# Shaping a minibinder against peptidoglycan-associated lipoprotein

The binder described here covers a patch of peptidoglycan-associated lipoprotein from Buchnera aphidicola where a helical face meets neighbouring loops. The helical face displays tyrosines and a methionine, flanked by lysines, while the loops add a mostly polar rim.

The target sequence is: MKSKKIFKILTLLLPMITTFSCSFPKNKLNSNNVDTFYEQETNKSKQQLTNFSEDNFDETLEKLKKGNTIYFPFNNHQVNSKYAKNLNDLAQFLCHHSNQKIMIEGHTDSRGTNKYNMYLGQKRADSVKLYLESKGVSNQQITTVSYGSSKPVAHGNKENSYSKNRRSVIIYQ

The starting minibinder, 74 residues long, is: MKKKGPKIKPKDFVEMGKVLKAFDKDQAKEELEDFYKWAKKFTDDEEELKKMEKLKEKLKEAIEKGKIDEVKVP

Backbone model:
């Protein structure tokens, strides 16, 4: 049938997707060296390196919160590659902290109809979600919502206002 | 949203068509199809679904012919 090529590609990729972890197989790190290092630290037994990680957890989260907004061109919902580093850092954080959830809000400027803007806002939020899922984040950690043009951060009929409203916003829950 | 979204009416498709005039023809048809798929999620009435699909097809033809402004609400 006309779509057999698409299904054949998807079928061949399914076994590769069995790595449900954040698509980063730990086996490539030559775990022998890492395991030896951890065995030495475990022999000390009182060392809790995870406590230092928990302290860095709060600092990492606060840093991520400062870059929580993705902007879009007019009538566009594609995530610009300039956000890749921030979104990759967020994806790594979410994969490591499976209890951390986010909501992604989609927003538009005031041009067009309310219903088109609800659609466009949803597409913007979903594009960010799809990006994070492509990096291995569980869909259970991500909720999307669209506000269309109903929650502007800038008012006016000029591009410098419109551009501030064309955004997705990440809310940590 | 966990609740039903906005109810989409035929006039909303005509208004969507006006937005799509700024797109190249292939992109405009793709966005129209995505808009239709999104709108179906909030429409339970089979008769309205048929009207929406018919209007989508009229709009796709109008996009190809450059006649979007000639599409009327049925």
């Amino acid at each position: 049938m006309k779509s057999k090529k698409i299904f054949k590609i998807l079928t061949l990729l399914l076994p590769m997707i069995t790595t449900f972890s954040c698509s980063f197989p730990k086996n490539k790190l030559n775990s022998n060296n890492v395991d030896t290092f951890y065995e030495q630290e475990t022999n000390k037994s009182k060392q809790q390196l995870t406590n230092f990680s928990e302290d860095n957890f709060d600092e990492t989260l606060e840093k991520l919160k400062k870059g929580n907004t993705i902007y879009f061109p007019f009538n566009n919902h594609q995530v610009n590659s300039k956000y890749a580093k921030n979104l990759n850092d967020l994806a790594q954080f979410l994969c490591h902290h499976s209890n951390q959830k986010i909501m992604i809000e989609g927003h538009t400027d005031s041009r067009g109809t309310n219903k088109y803007n609800m659609y466009l806002g949803q597409k913007r939020a979903d594009s960010v979600k799809l990006y994070l899922e492509s990096k291995g984040v569980s869909n259970q950690q991500i909720t999307t919502v669209s506000y269309g043009s109903s929650k502007p951060v800038a008012h006016g009929n000029k591009e410098n206002s419109y551009s501030k409203n064309r955004r997705s916003v990440i809310i940590y829950q | 949203m966990k609740k039903k979204g906005p109810k989409i009416k035929p006039k909303d498709f005509v208004e969507m068509g006006k937005v799509l005039k700024a797109f190249d023809k292939d992109q405009a048809k793709e966005e129209l199809e995505d808009f239709y798929k999104w709108a179906k999620k909030f429409t339970d009435d089979e008769e309205e679904l048929k009207k929406m699909e018919k209007l989508k097809e009229k709009l796709k033809e109008a996009i190809e012919k450059g006649k979007i402004d000639e599409v009327k609400v049925p």

All structures and effects described here are predictions from a structural model, plausible but untested by experiment.

In the starting complex, the binder's N-terminal loop runs past target Lys115, its first helix lies against target Tyr116, and its second helix covers target Tyr119. Each mutant is made from the best design so far, called the incumbent, and compared with it. Substitutions come in pairs, so an outcome belongs to the pair.

## Around the target's tyrosines

The first mutant is V19E/V73E. Binder Val19, in the first helix, rests against target Tyr116, while Val73, near the binder's C-terminus, has no lasting contact with the target. The binder bearing V19E/V73E is predicted to stick far better than the starting design, and it becomes the incumbent.

Glu19 still lies against Tyr116 and adds a hydrogen bond to the backbone of target Thr113. Elsewhere, binder Glu31 gains a backbone hydrogen bond with target Tyr119. Glutamate may suit position 19 because its methylene groups can cover a ring while its carboxylate reaches the polar rim, though Glu73 could also contribute through its charge.

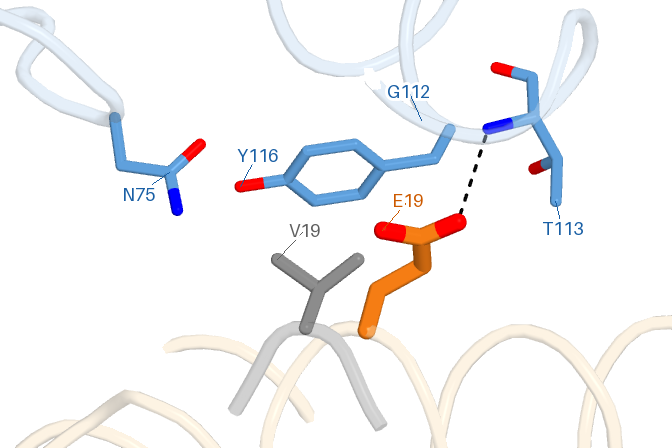
V19E is shown near target Asn75, Gly112, Thr113 and Tyr116, with the old side chain in gray, the new one in orange and target residues in blue. Throughout, dashed lines are the polar contacts of just the one model drawn; the text goes by what most predictions agree on, which may be fewer bonds.

Next comes K7E/E31K. Binder Lys7 hydrogen-bonds through its backbone to target Lys115, and Glu31, in the second helix, hydrogen-bonds to target His77 and Tyr119. K7E/E31K is a large predicted loss for binding, so the incumbent stays.

Glu7 preserves the backbone bond, which needs no particular side chain. Lys31, however, only grazes His77 and Tyr119, and a new hydrogen bond from binder Asp34 to Tyr119 apparently fails to compensate. Losing the acceptor at position 31 is the likelier cause.

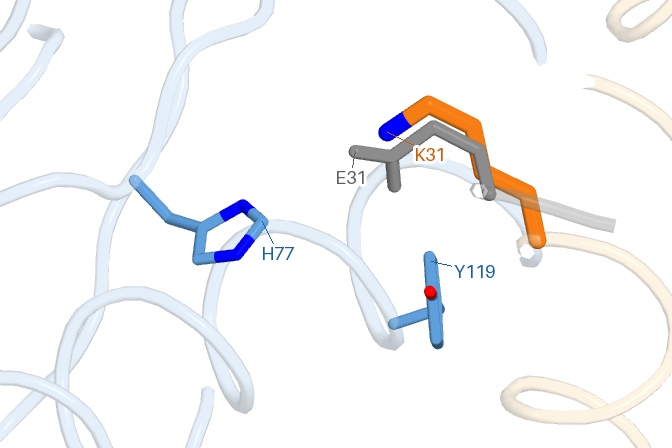
E31K is shown beside target His77 and Tyr119.

K4R/E31R replaces the same partner of His77 and Tyr119, along with binder Lys4, a loop residue with no steady contact. With K4R/E31R, the modelled association seems to deteriorate, and neither substitution is kept.

Arg31 leans on Tyr119 and finds new hydrogen bonds to target Asn75, including its backbone, and to Tyr116. These seem a poor exchange for the glutamate's bonds, a reminder that a well-connected side chain need not be an improvement.

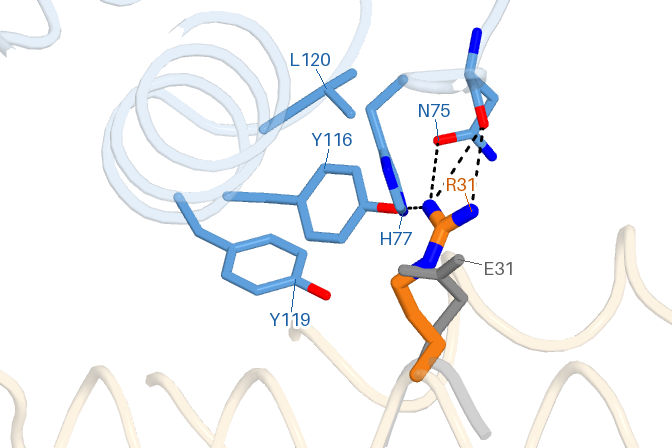
E31R is shown among target Asn75, His77, Tyr116, Tyr119 and Leu120.

F23L/F35N changes two aromatic residues of the binder: Phe23, in a loop against target Asn75, and Phe35, in the second helix against target Tyr119. This variant is likely to bind far less avidly than the incumbent.

Both new side chains touch the same partners as before, but the binder shifts. Its Leu20 meets target Tyr116, and Glu31 loses the backbone bond with Tyr119. A small, polar asparagine probably cannot support the tyrosine as a broad phenyl ring does, although Leu23 may share the blame.

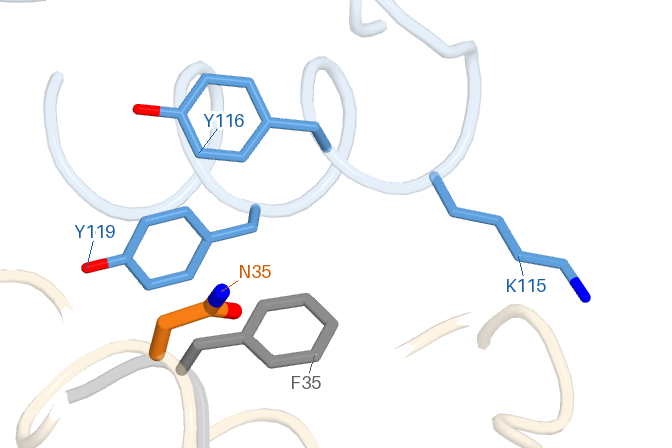
F35N is shown with target Lys115, Tyr116 and Tyr119.

## Beyond the contact patch

In E57K/E70I, neither original residue steadily touches the target: Glu57 sits in the binder's third helix and Glu70 in a loop beyond it. If these substitutions were made, binding would probably be severely compromised.

Neither replacement gains a contact, and binder Phe23 loses its contact with target Asn75, which hardly explains so large an effect. One possibility is that a more positive binder is less suited to a site flanked by lysines.

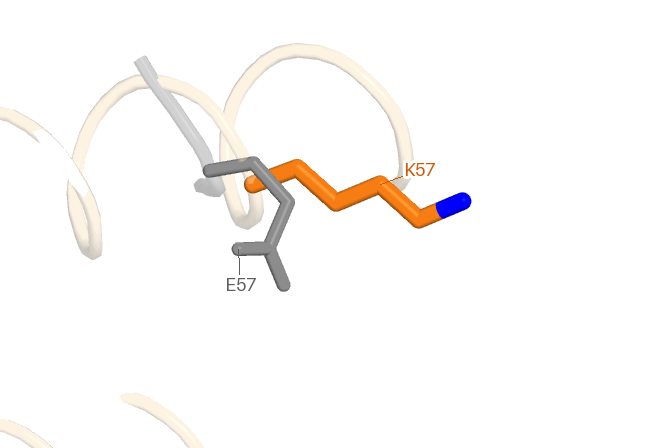
E57K is shown on the binder, with no target residue close enough to draw.

## Along the helix from Lys115 to Lys123

I8K/F35L alters binder Ile8, which lies against target Lys115, and again Phe35, the neighbour of target Tyr119. Predicted affinity after I8K/F35L stands far below that of the incumbent.

Leu35 still reaches Tyr119, but Lys8 finds no stable partner and the binder moves. Although its Met16 now touches Lys115, Pro6 leaves target Met118, and the backbone bonds of Lys7 and Glu31 disappear. A positive charge beside Lys115 may loosen the loop, while the smaller leucine may change how the second helix sits.

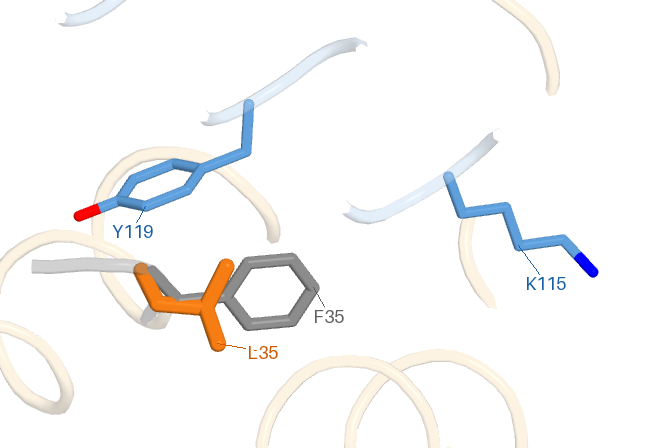
F35L is shown with target Lys115 and Tyr119.

E31I/F35E replaces both the binder glutamate bonded to target His77 and Tyr119 and the phenyl ring beside that tyrosine. The binder bearing this pair is expected to stick far worse than the incumbent.

It has no reliable placement on the target, so its contacts cannot be read. Chemically, isoleucine offers no side-chain hydrogen bonds, and glutamate would put a charge where a nonpolar ring sits.

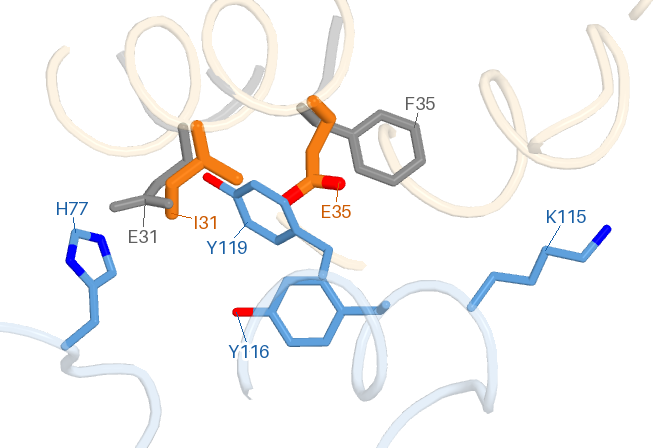
F35E and E31I are overlaid on the incumbent's pose near target His77, Lys115, Tyr116 and Tyr119.

K7D/D12K swaps charges around target Lys115, which receives a backbone bond from binder Lys7 and forms a salt bridge with Asp12 of the first helix. The swap is a large computed loss for binding.

The arrangement of the complex becomes uncertain. Since net charge is unchanged, the location of the charges seems to matter: Lys12 would face another lysine, and Asp7 apparently cannot stand in for the missing acid.

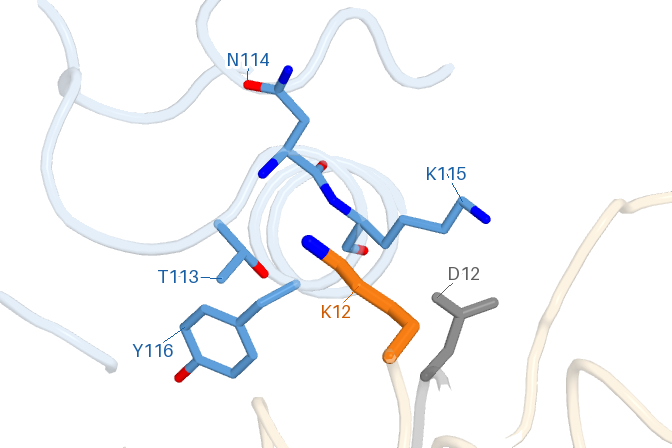
D12K is overlaid on the incumbent's pose beside target Thr113, Asn114, Lys115 and Tyr116.

E19K/D34W changes binder Glu19, which touches target Thr113 and Tyr116, and Asp34, which rests on target Tyr119 and pairs with Lys123. With E19K/D34W, the predicted association deteriorates sharply.

No dependable binding geometry emerges. Tryptophan cannot form the salt bridge, and lysine reverses the charge at position 19, so either could be responsible.

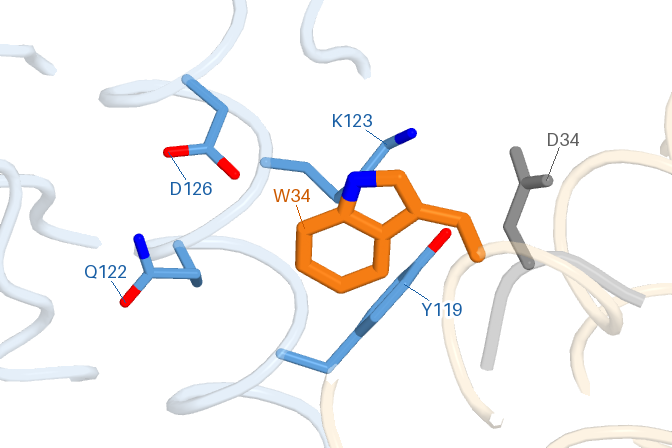
D34W is shown with target Tyr119, Gln122, Lys123 and Asp126.

P6A/E31R alters binder Pro6, a loop residue nestled against target Lys115 and Met118, and revisits Glu31 at target His77 and Tyr119. Modelled affinity after this pair stands far below the incumbent's.

Ala6 loses steady contact, Arg31 again turns to target Asn75 and Tyr116, and binder Asp34 gains a hydrogen bond to Tyr119. The drop is larger than with K4R/E31R despite the same arginine contacts, which suggests that proline's packing or rigidity is useful.

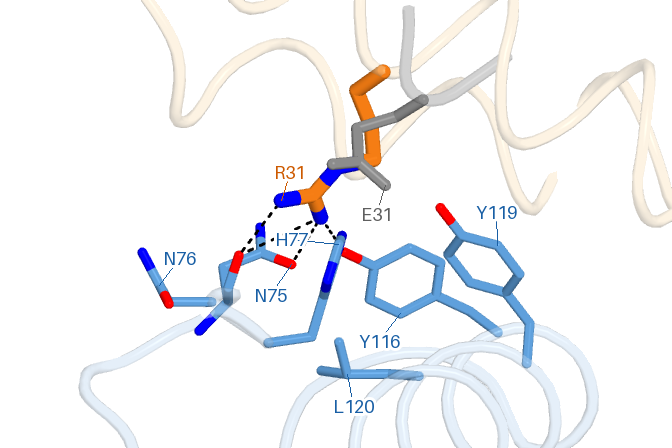
E31R is shown with target Asn75, Asn76, His77, Tyr116, Tyr119 and Leu120.

D12E/W38F lengthens the binder acid paired with target Lys115 and shrinks Trp38, the second-helix residue spanning target Met118 and Tyr119. If these changes were made, binding would probably be badly compromised.

The mutant cannot be placed with confidence, even though both substitutions preserve chemical class. The salt bridge may depend on aspartate's shorter reach, the packing may need tryptophan's larger ring, or both.

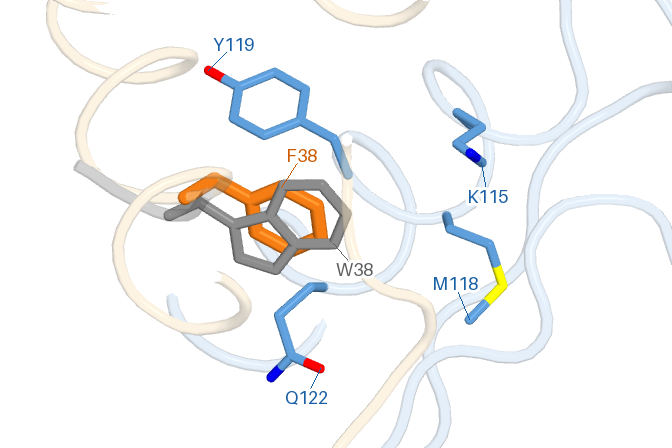
W38F is overlaid on the incumbent's pose near target Lys115, Met118, Tyr119 and Gln122.

M16E/F35R replaces binder Met16, which in the incumbent touches target Tyr116 and Tyr119, and Phe35, which also touches Tyr119. This variant is likely to bind far less avidly than the incumbent.

Its position on the target is unresolved. Covering charged groups with the tyrosines would strip them of water, a plausible cost in this nonpolar centre. Every mutant that replaces Phe35 fares much worse, though each carries a second change.

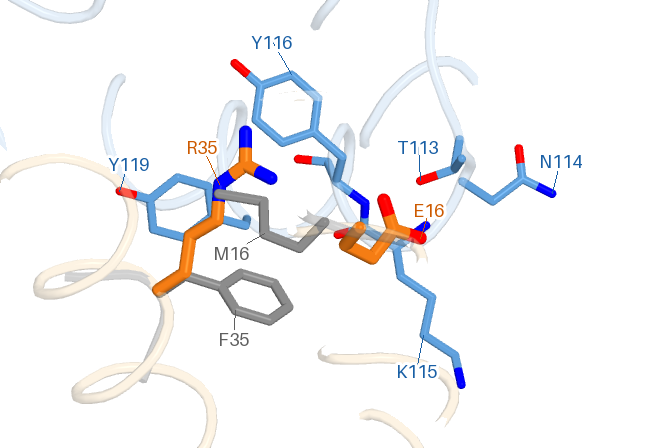
M16E and F35R are overlaid on the incumbent's pose near target Thr113, Lys115, Tyr116 and Tyr119.

## The binder's first helix and the edges of the site

K3E/K18P changes two binder lysines with no steady target contact, Lys3 in the N-terminal loop and Lys18 in the first helix. The binder bearing K3E/K18P is predicted to stick better than the incumbent and takes its place, retaining V19E/V73E.

Neither new residue engages the target, so contacts do not explain the gain. Reduced positive charge may help. Proline often disrupts helices, and this pair does not show whether it is useful here or merely tolerated.

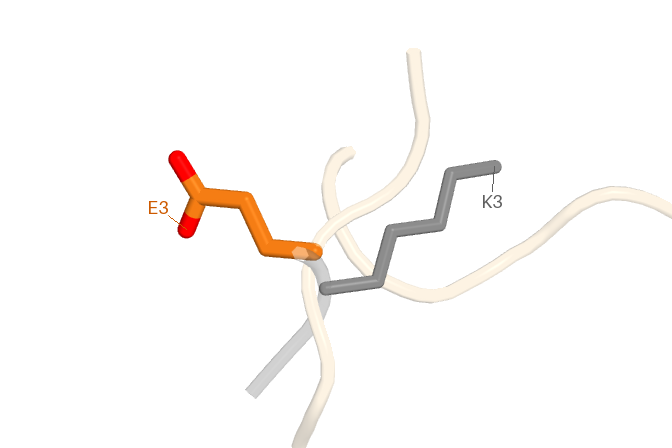
K3E is shown on the binder, with no target residue near enough to appear.

D12Y/A22V alters binder Asp12, the salt-bridge partner of target Lys115, and Ala22, a first-helix residue that only brushes target Asn75. The pair is a large predicted loss for binding against the new incumbent.

The model gives no trustworthy arrangement. Loss of the salt bridge is the simplest explanation, though the branched valine may also sit poorly in the helix.

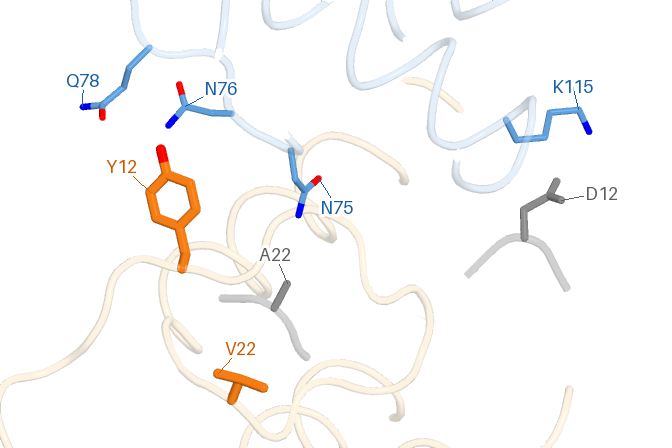
D12Y and A22V are overlaid on the incumbent's pose with target Asn75, Asn76, Gln78 and Lys115.

A22L/K58E changes the same alanine near target Asn75, together with binder Lys58, a third-helix residue without a stable contact. With A22L/K58E, the modelled association seems to improve, and both substitutions are carried forward.

Leu22 settles against target Phe74 and Asn75, while binder Trp38 gives up a contact with target Gln122. The longer nonpolar side chain probably covers surface that alanine leaves open, and Glu58 may add a favourable charge effect.

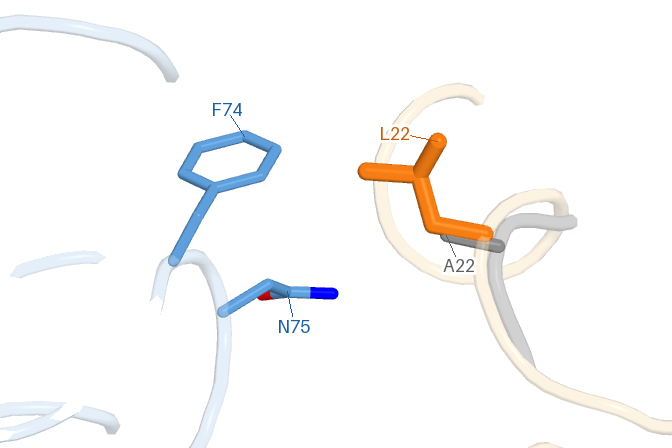
A22L is shown beside target Phe74 and Asn75.

D12A/D34V replaces the binder aspartates that pair with target Lys115 and Lys123, the second of which also touches Tyr119. Computed affinity after D12A/D34V stands far below that of the incumbent, which is retained.

The mutant has no well-defined pose. Neither alanine nor valine can form a salt bridge, so the binder plausibly loses its hold at both ends of the helical face.

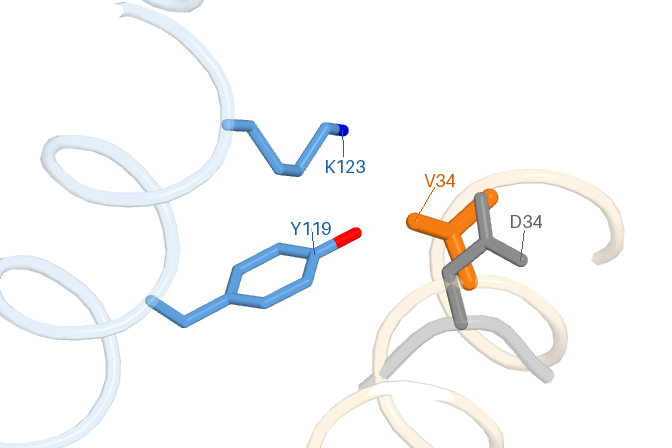
D34V is shown with target Tyr119 and Lys123.

## The interface as a whole

The best design carries K3E/K18P/V19E/A22L/K58E/V73E. It is predicted to bind far better than the starting design, and its interface is modelled with confidence.

Its sequence is: MKEKGPKIKPKDFVEMGPELKLFDKDQAKEELEDFYKWAKKFTDDEEELKKMEKLKEELKEAIEKGKIDEVKEP

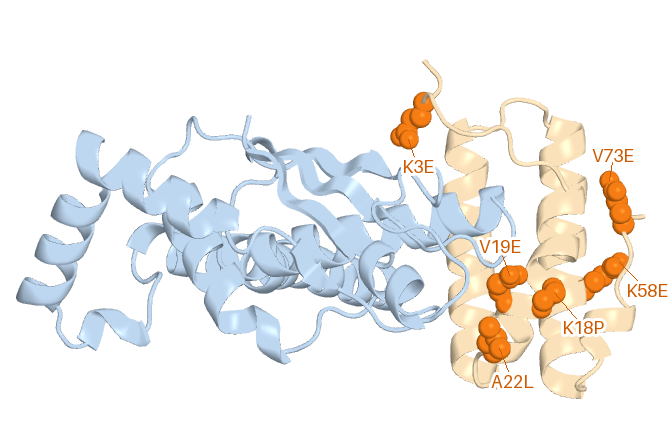
The whole final complex is shown with the target in pale blue, the binder in pale orange and the side chains that differ from the start as orange spheres.

The predictions favor a nonpolar centre, with binder Met16 on target Tyr116, Phe35 on Tyr119, and Trp38 across Met118 and Tyr119. Around it they favor precisely placed acids: binder Asp12 for target Lys115, Asp34 for Lys123, and Glu31 for His77 and Tyr119. Binder Glu19 also lies against Tyr116, although its hydrogen bond to target Thr113 is not evident in the final complex.

At the edges, the favored design keeps Pro6, Ile8 and the backbone of residue 7 against target Lys115, with Leu22 and Phe23 covering the target's Asn75 loop. Every accepted pair also makes the binder more negative away from the interface, a suggestive trend that no mutant tests as a single substitution.

The predictions argue against putting polar or charged groups at positions 16 and 35, shrinking the central aromatic rings, or removing or reversing the acids that face the target. What this target appears to want is broad nonpolar cover for its tyrosines, bordered by carboxylates that reach its lysines and histidine.